# Changing a nanobody against a cupin domain-containing protein

The target is a cupin domain-containing protein from Aurantimonadaceae.

Target sequence: MKASLSDVLARLLKPSPDSEPADGAEAFAHGSMSLRGCLPKAGHPQTLDQDAIYLVATGHCELMQADDTTALKAGDAVFVRAGAEHRFETTSEDFSAWLVLWGPAGGEAPALPPSVFAAIDA

Starting nanobody sequence: QVQLQESGGGLVEAGGSLRLSCLGSGLIASLRLMGWFRQAPGKEREFVASIFKNGPTTNYADSVKGRFTISRDNAKNTVYLQMSSLKPEDTAVYYCAGLNPLNETVWGQGTQVTVSS

In silico complex, binder last:
């Protein structure tokens, strides 16, 4: 499957008859994973039900998460945990991104570190 | 608030050229993404071209690539569509559109383009 930015952006301009988020349109999905094209609103706090990656396609911004600020530009990727409140600030006027969502609602459990102490017993 | 008004439509021979204009009666600089759509009778409105506010980034429908050029002059509050090598299948009402900061689409009223064979 292939998605193009022009097809996604056309859907953002055209009134959507489906319940797509106001900031994006779904390009395709497989299982729990979906790919969306989006133009995030500046200064608008939001949360996602799944773990996600934003892949900046054009422009630049600052991503605010809790106490952290991350500068992003075209070609950058950023992980956002399910349920984490975030917002985009200082967005350039051409700012756009791909958004990949995956996994269970509420996100993946953190991986447990390997046990060093199990090796000691051996 | 931005209002959009298209102009430049008309009757043109196949193979000819036409330049559409979309004038904003407000700050089109507030529109993050602008574009052109077209609608032939009995068909759905389809994407033609788009341009971002500040970047050179443009996108075109495959059916118009190499023939149509979108451009934007924020100082004149205007977006253009230069159409060349026109075909009868380009006949449609052409609409200018823009995405405001709230991700709401602003539409113009449309301008008729008719390409005769």
């Amino acid at each position: 499957m292939k998605a193009s930015l022009s097809d996604v952006l056309a859907r953002l301009l055209k009134p959507s008859p489906d319940s797509e988020p106001a900031d994006g349109a779904e390009a395709f999905a497989h299982g729990s994973m979906s790919l969306r094209g989006c133009l995030p609103k500046a200064g608008h706090p939001q949360t996602l039900d799944q773990d996600a990656i934003y892949l900046v396609a054009t422009g630049h911004c600052e991503l605010m998460q809790a106490d952290d600020t991350t500068a992003l530009k075209a070609g950058d990727a950023v992980f956002v945990r399910a349920g984490a409140e975030h917002r985009f600030e200082t967005t350039s006027e051409d700012f756009s991104a791909w958004l990949v969502l995956w996994g269970p609602a509420g996100g993946e459990a953190p991986a447990l570190p390997p046990s060093v102490f199990a090796a000691i017993d051996a | 608030q931005v209002q959009l008004q298209e102009s430049g439509g008309g009757l043109v021979e196949a193979g000819g050229s036409l330049r559409l204009s979309c004038l904003g009666s407000g700050l089109i600089a507030s529109l993050r993404l602008m574009g052109w759509f077209r609608q032939a009778p009995g068909k759905e409105r389809e994407f033609v071209a788009s341009i971002f506010k500040n970047g050179p980034t443009t996108n075109y429908a495959d059916s118009v690539k190499g023939r149509f050029t979108i451009s934007r002059d924020n100082a004149k509050n205007t977006v253009y569509l230069q159409m060349s090598s026109l075909k009868p299948e380009d006949t449609a009402v052409y609409y200018c559109a823009g995405l405001n900061p709230l991700n709401e689409t602003v539409w113009g009223q449309g301008t008729q383009v008719t390409v005769s064979s």

Every verdict on binding comes from a predicted interface, so structures and outcomes alike are computed rather than measured.

## 1. Phe52→Lys

With Phe52→Lys introduced in CDR2, predicted affinity falls sharply, and the starting design remains the baseline. The binder's Phe52 rests against the target's Leu9, Leu39 and Asp94. The variant cannot be placed reliably on the target, so its contacts are unknown, but burying a charge beside two leucines is plausibly costly.

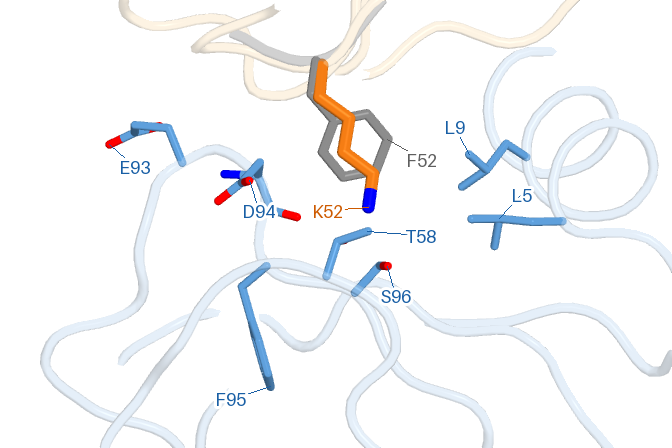
Phe52→Lys overlaid on the earlier pose near target Leu9, Glu93 and Asp94, with the old side chain gray, the new one orange and target residues blue. These views use one predicted model apiece and draw its polar contacts as dashes; the text follows the consensus of the predictions, so the two can differ.

## 2. Phe52→Tyr and Asn103→Asp

The variant combining Phe52→Tyr in CDR2 with Asn103→Asp in CDR3 is expected to lose much of its affinity, and it is dropped. No dependable pose emerges. In the baseline, Asn103 hydrogen-bonds to the target's Asp23 and Leu39 backbone. Aspartate lacks the amide donor and could repel Asp23, while tyrosine brings a hydroxyl to a partly nonpolar site. Either change could be responsible.

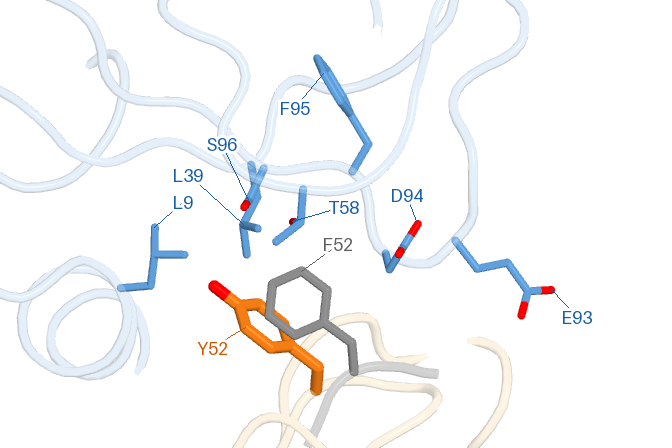
Phe52→Tyr with target residues including Leu9, Leu39 and Asp94.

## 3. Thr57→Leu

The predicted interface for Thr57→Leu in CDR2 is better than the baseline's, and the change is kept. Threonine has no lasting contact, whereas leucine brushes the target's Leu5, Ser6 and Thr58.

Elsewhere, the backbone of the binder's own Thr58 gains a hydrogen bond to target Ser6, and binder Lys53 meets target Asp94. The binder's Arg45 and Thr105 lose hydrogen bonds, and its Asn54 leaves target Glu93. Since leucine touches so lightly, the benefit may come from a resettling of the loop.

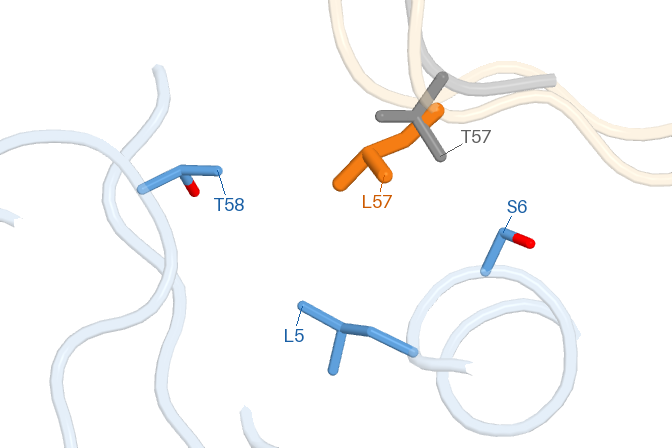
Thr57→Leu near target Leu5, Ser6 and Thr58, with the old binder overlaid on the new pose.

## 4. Leu99→Arg

With Leu99→Arg in CDR3, modelled affinity falls, so leucine stays. It lies against the target's Leu12 and Leu13. Arginine keeps Leu12 and hydrogen-bonds to its backbone, but gives up Leu13. Hydrogen bonds to the target backbone also shift: binder Thr105 gains one, while binder Arg32 and Asn103 lose theirs to Pro40 and Ala22. A charged group probably suits this leucine patch poorly.

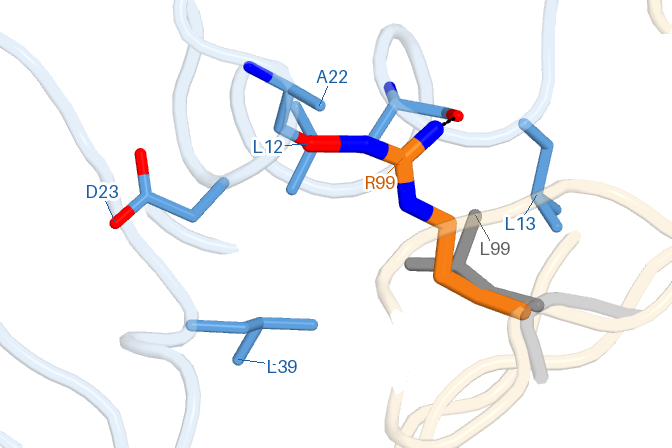
Leu99→Arg with target residues including Leu12, Leu13 and Ala22.

## 5. Arg32→Lys

The Arg32→Lys variant, altered in CDR1, is predicted to keep about the baseline's affinity and is not adopted. Arginine leans on target Leu39 and hydrogen-bonds to the backbone of Leu39 and Pro40. Lysine retains only the packing, while binder Leu33 picks up target Ala10. Either those hydrogen bonds add little or the new contact offsets their loss.

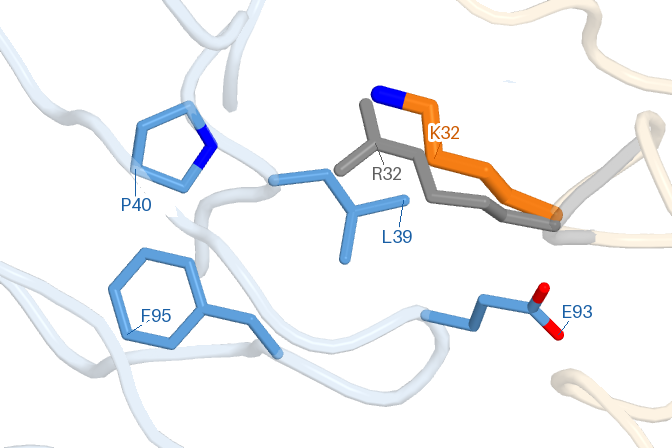
Arg32→Lys with target Leu39, Pro40, Glu93 and Phe95.

## 6. Leu57→Val and Asn103→Thr

For Leu57→Val in CDR2 with Asn103→Thr in CDR3, the computed interface is far worse than the baseline's, and neither is kept. The shorter valine grazes only target Ser6. Threonine still bonds to the target's Ala22 backbone, but lacks asparagine's hydrogen bonds to Asp23 and the Leu39 backbone. Binder Phe52 and Lys53 also part from target Asp94. Reduced reach at either changed position could explain the loss.

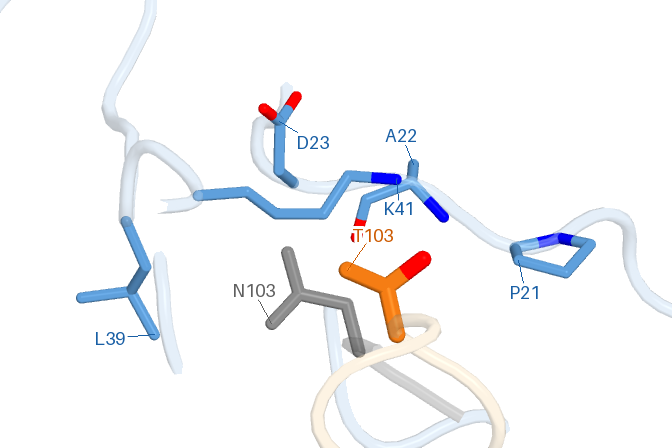
Asn103→Thr with target residues including Ala22, Asp23 and Leu39.

## 7. Leu99→Tyr and Glu104→Arg

With Leu99→Tyr and Glu104→Arg in CDR3, predicted affinity holds roughly steady, and the baseline stands. Tyrosine keeps target Leu12, exchanges Leu13 for Leu39 and hydrogen-bonds to the Ala22 backbone. Arginine replaces glutamate's contact with target Pro21 by a bond to the Ser19 backbone. Meanwhile, binder Asn103 loses its bonds to target Asp23 and Leu39, so gains and losses may cancel.

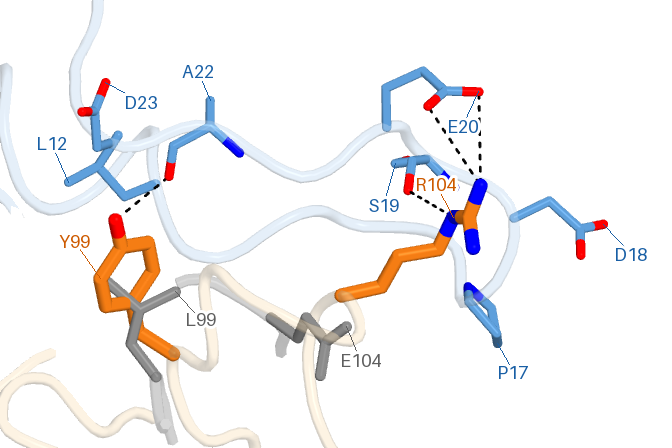
Leu99→Tyr and Glu104→Arg with target residues including Leu12, Ser19 and Ala22.

## 8. Asn59→Pro and Ala97→Leu

The variant carrying Asn59→Pro in CDR2 and Ala97→Leu in CDR3 is expected to bind about as well as the baseline, which is retained. Proline stays against target Ser6 and Asp7 but lacks asparagine's hydrogen bond to Asp7, and the bond from binder Thr58 to Ser6 disappears. Leucine makes solid contact with target Leu13, which alanine hardly reaches. Added packing may compensate for the missing bonds.

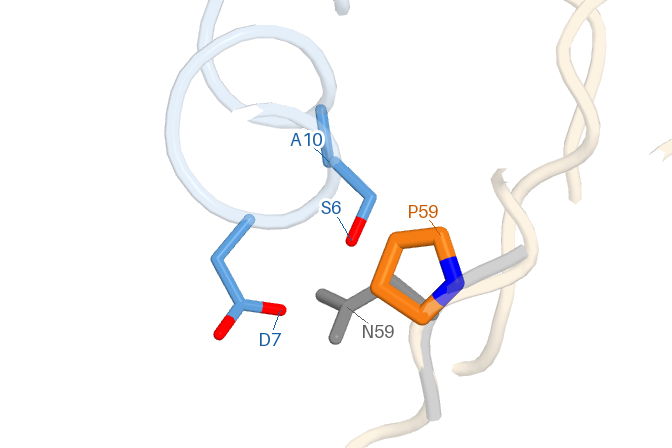
Asn59→Pro with target Ser6, Asp7 and Ala10.

## 9. Ala29→Ser

The modelled interface for Ala29→Ser in CDR1 is about equal to the baseline's, so alanine stays. It has no persistent contact, and serine only skims target Glu93. A small hydroxyl this far out seems to have little to work with.

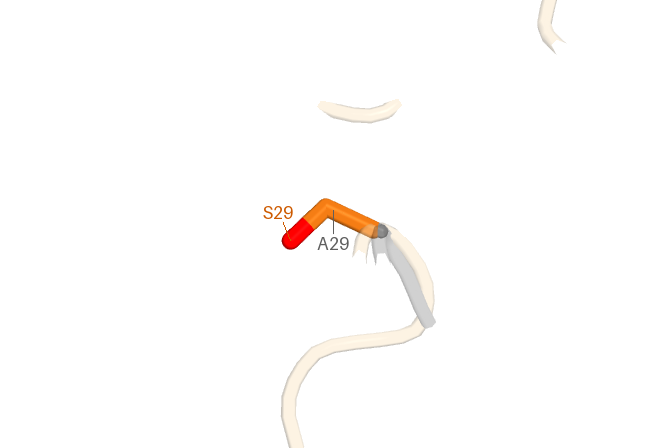
Ala29→Ser, with no target residue near enough to be drawn.

## 10. Leu102→Arg

With Leu102→Arg in CDR3, computed affinity is essentially unchanged, and the change is set aside. Both side chains make only glancing contact with the target's Pro21 and Lys41. Unlike binder position 99, this site is scarcely packed against the target, which may be why it tolerates a charge.

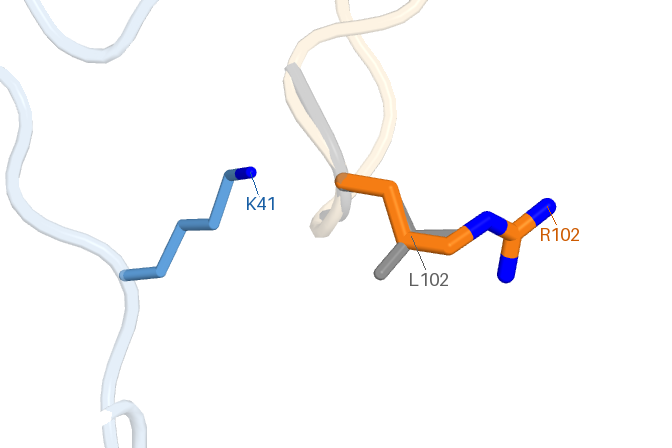
Leu102→Arg with target Lys41.

## 11. Phe52→Leu and Pro101→Arg

The variant with Phe52→Leu in CDR2 and Pro101→Arg in CDR3 is predicted to gain affinity, and it becomes the baseline. Leucine keeps phenylalanine's contacts with target Leu39 and Asp94 while releasing Ser96. Arginine, like proline, just grazes target Lys41. These contacts do not explain the gain. A smaller nonpolar side chain may fit better, or removing proline may free CDR3, but neither change can be credited alone.

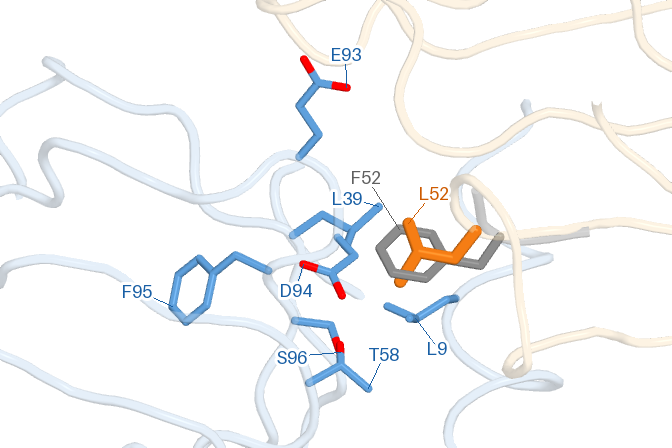
Phe52→Leu with target residues including Leu39, Asp94 and Ser96.

## 12. Arg32→Lys

On the updated baseline, Arg32→Lys gives a predicted interface of about equal quality, and arginine is retained. Its packing on target Leu39 and its bonds to the backbone of Leu39 and Pro40 give way to faint contacts. No compensating contact appears this time, suggesting that these CDR1 hydrogen bonds contribute little overall.

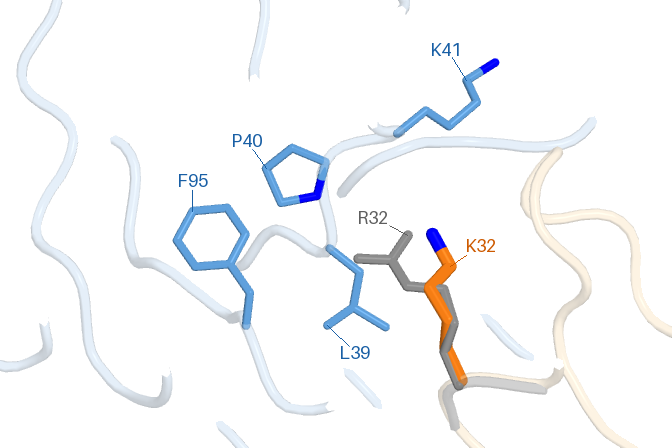
Arg32→Lys with target Leu39, Pro40, Lys41 and Phe95.

## 13. Leu33→Phe

With Leu33→Phe in CDR1, predicted affinity drops, and the change is discarded. Leucine sits against the target's Leu9 and Leu13, and phenylalanine meets both plus Ala10 and Leu39. The wider contact does not itself account for a loss. One possibility is that the rigid ring crowds this nonpolar site.

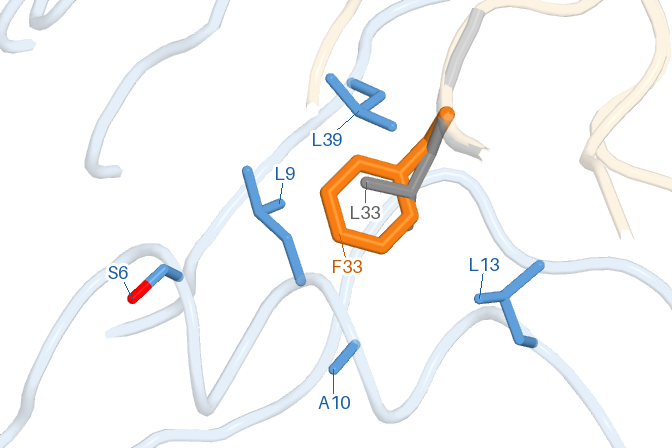
Leu33→Phe with target residues including Leu9, Ala10, Leu13 and Leu39.

## 14. Leu33→Ala

The Leu33→Ala variant is expected to lose a great deal of affinity, so leucine stays in CDR1. Alanine no longer reaches target Leu9 and scarcely meets Leu13, while binder Leu52 trades target Asp94 for Leu9. A methyl group probably leaves the site underfilled. Taken with the phenylalanine result, this suggests a preference for a medium-sized hydrophobic side chain.

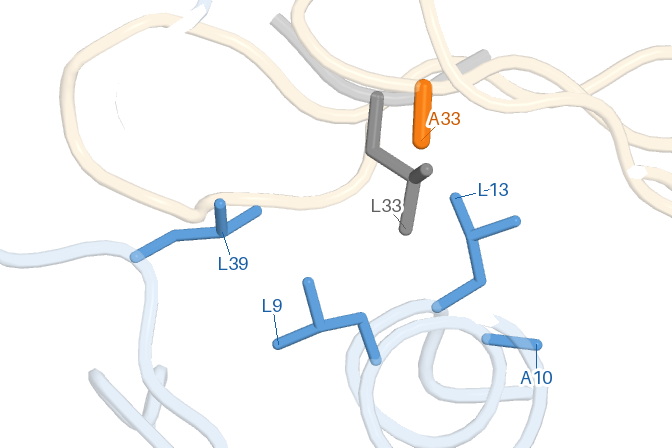
Leu33→Ala with target Leu9, Ala10, Leu13 and Leu39.

## 15. Asn103→Ile

The computed interface for Asn103→Ile in CDR3 is worse than the baseline's, and asparagine is kept. Isoleucine fits against the target's Ala22, Asp23 and Lys41, but the hydrogen bonds to Asp23 and the backbone of Ala22 and Leu39 vanish. Nearby, binder Glu104 leaves target Pro21, and binder Thr105 loses its bond to the target's Lys14 backbone. New contacts from binder Phe37 and Asn59 apparently cannot make up for this. The polar site seems to favor an amide.

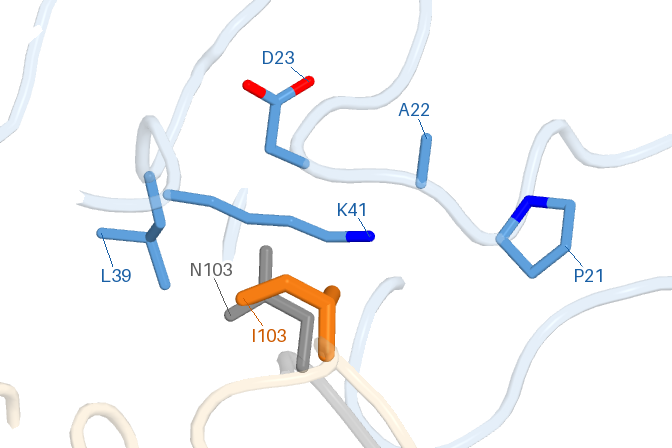
Asn103→Ile with target residues including Ala22, Asp23, Leu39 and Lys41.

## 16. Lys53→Tyr

With Lys53→Tyr in CDR2, predicted affinity rises, and the change is carried forward. Both side chains lie against the target's Glu93 and Asp94, but tyrosine gives up the salt bridge to Glu93. Binder Leu33 also loses touch with target Leu9. The contacts alone do not explain the gain. A broad ring may cover this loop better, and a salt bridge often earns little once the cost of shedding water is paid.

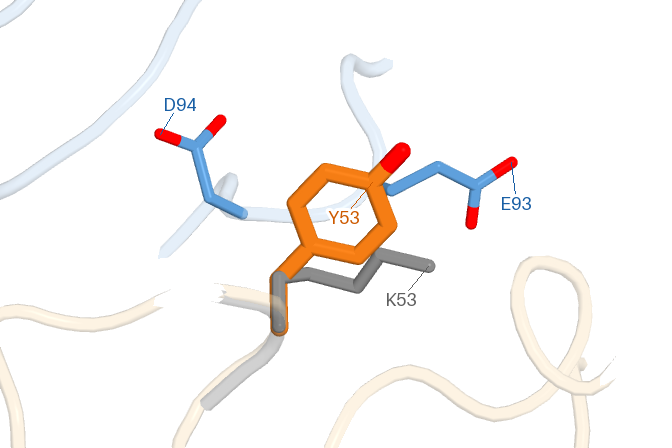
Lys53→Tyr with target Glu93 and Asp94.

## The resulting design

The best design carries Phe52→Leu, Lys53→Tyr, Thr57→Leu and Pro101→Arg. It is predicted to bind far better than the starting nanobody, with moderate confidence in the modelled interface.

Final sequence: QVQLQESGGGLVEAGGSLRLSCLGSGLIASLRLMGWFRQAPGKEREFVASILYNGPLTNYADSVKGRFTISRDNAKNTVYLQMSSLKPEDTAVYYCAGLNRLNETVWGQGTQVTVSS

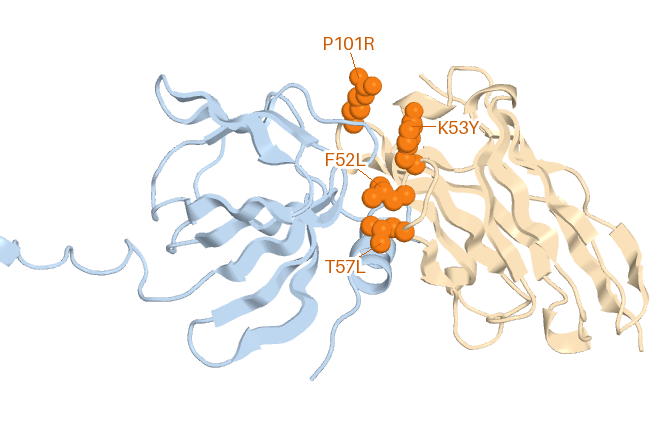
The whole final complex, with the target pale blue, the binder pale orange and side chains that differ from the start as orange spheres.

## What this target wants from a binder

The predictions favor well-fitted nonpolar side chains against the target's Leu12, Leu13 and Leu39, supplied by the binder's leucines at 33, 52 and 99. The framework's Phe37, Phe47 and Trp107 extend this surface, though they are untested.

In CDR2, the models prefer tyrosine at 53, against target Glu93 and Asp94, and leucine at 57, against target Thr58. In CDR3, they prefer asparagine at 103, whose hydrogen bonds link the target's Ala22, Asp23 and Leu39. Binder Arg101 forms a salt bridge with target Glu93 in the final model, but its individual worth is unknown. Binder positions 29, 32 and 102 tolerate the replacements tried without predicted benefit.

The predictions argue against a positive charge at binder position 52 or 99, a much smaller or bulkier side chain at 33, and removing the amide at 103.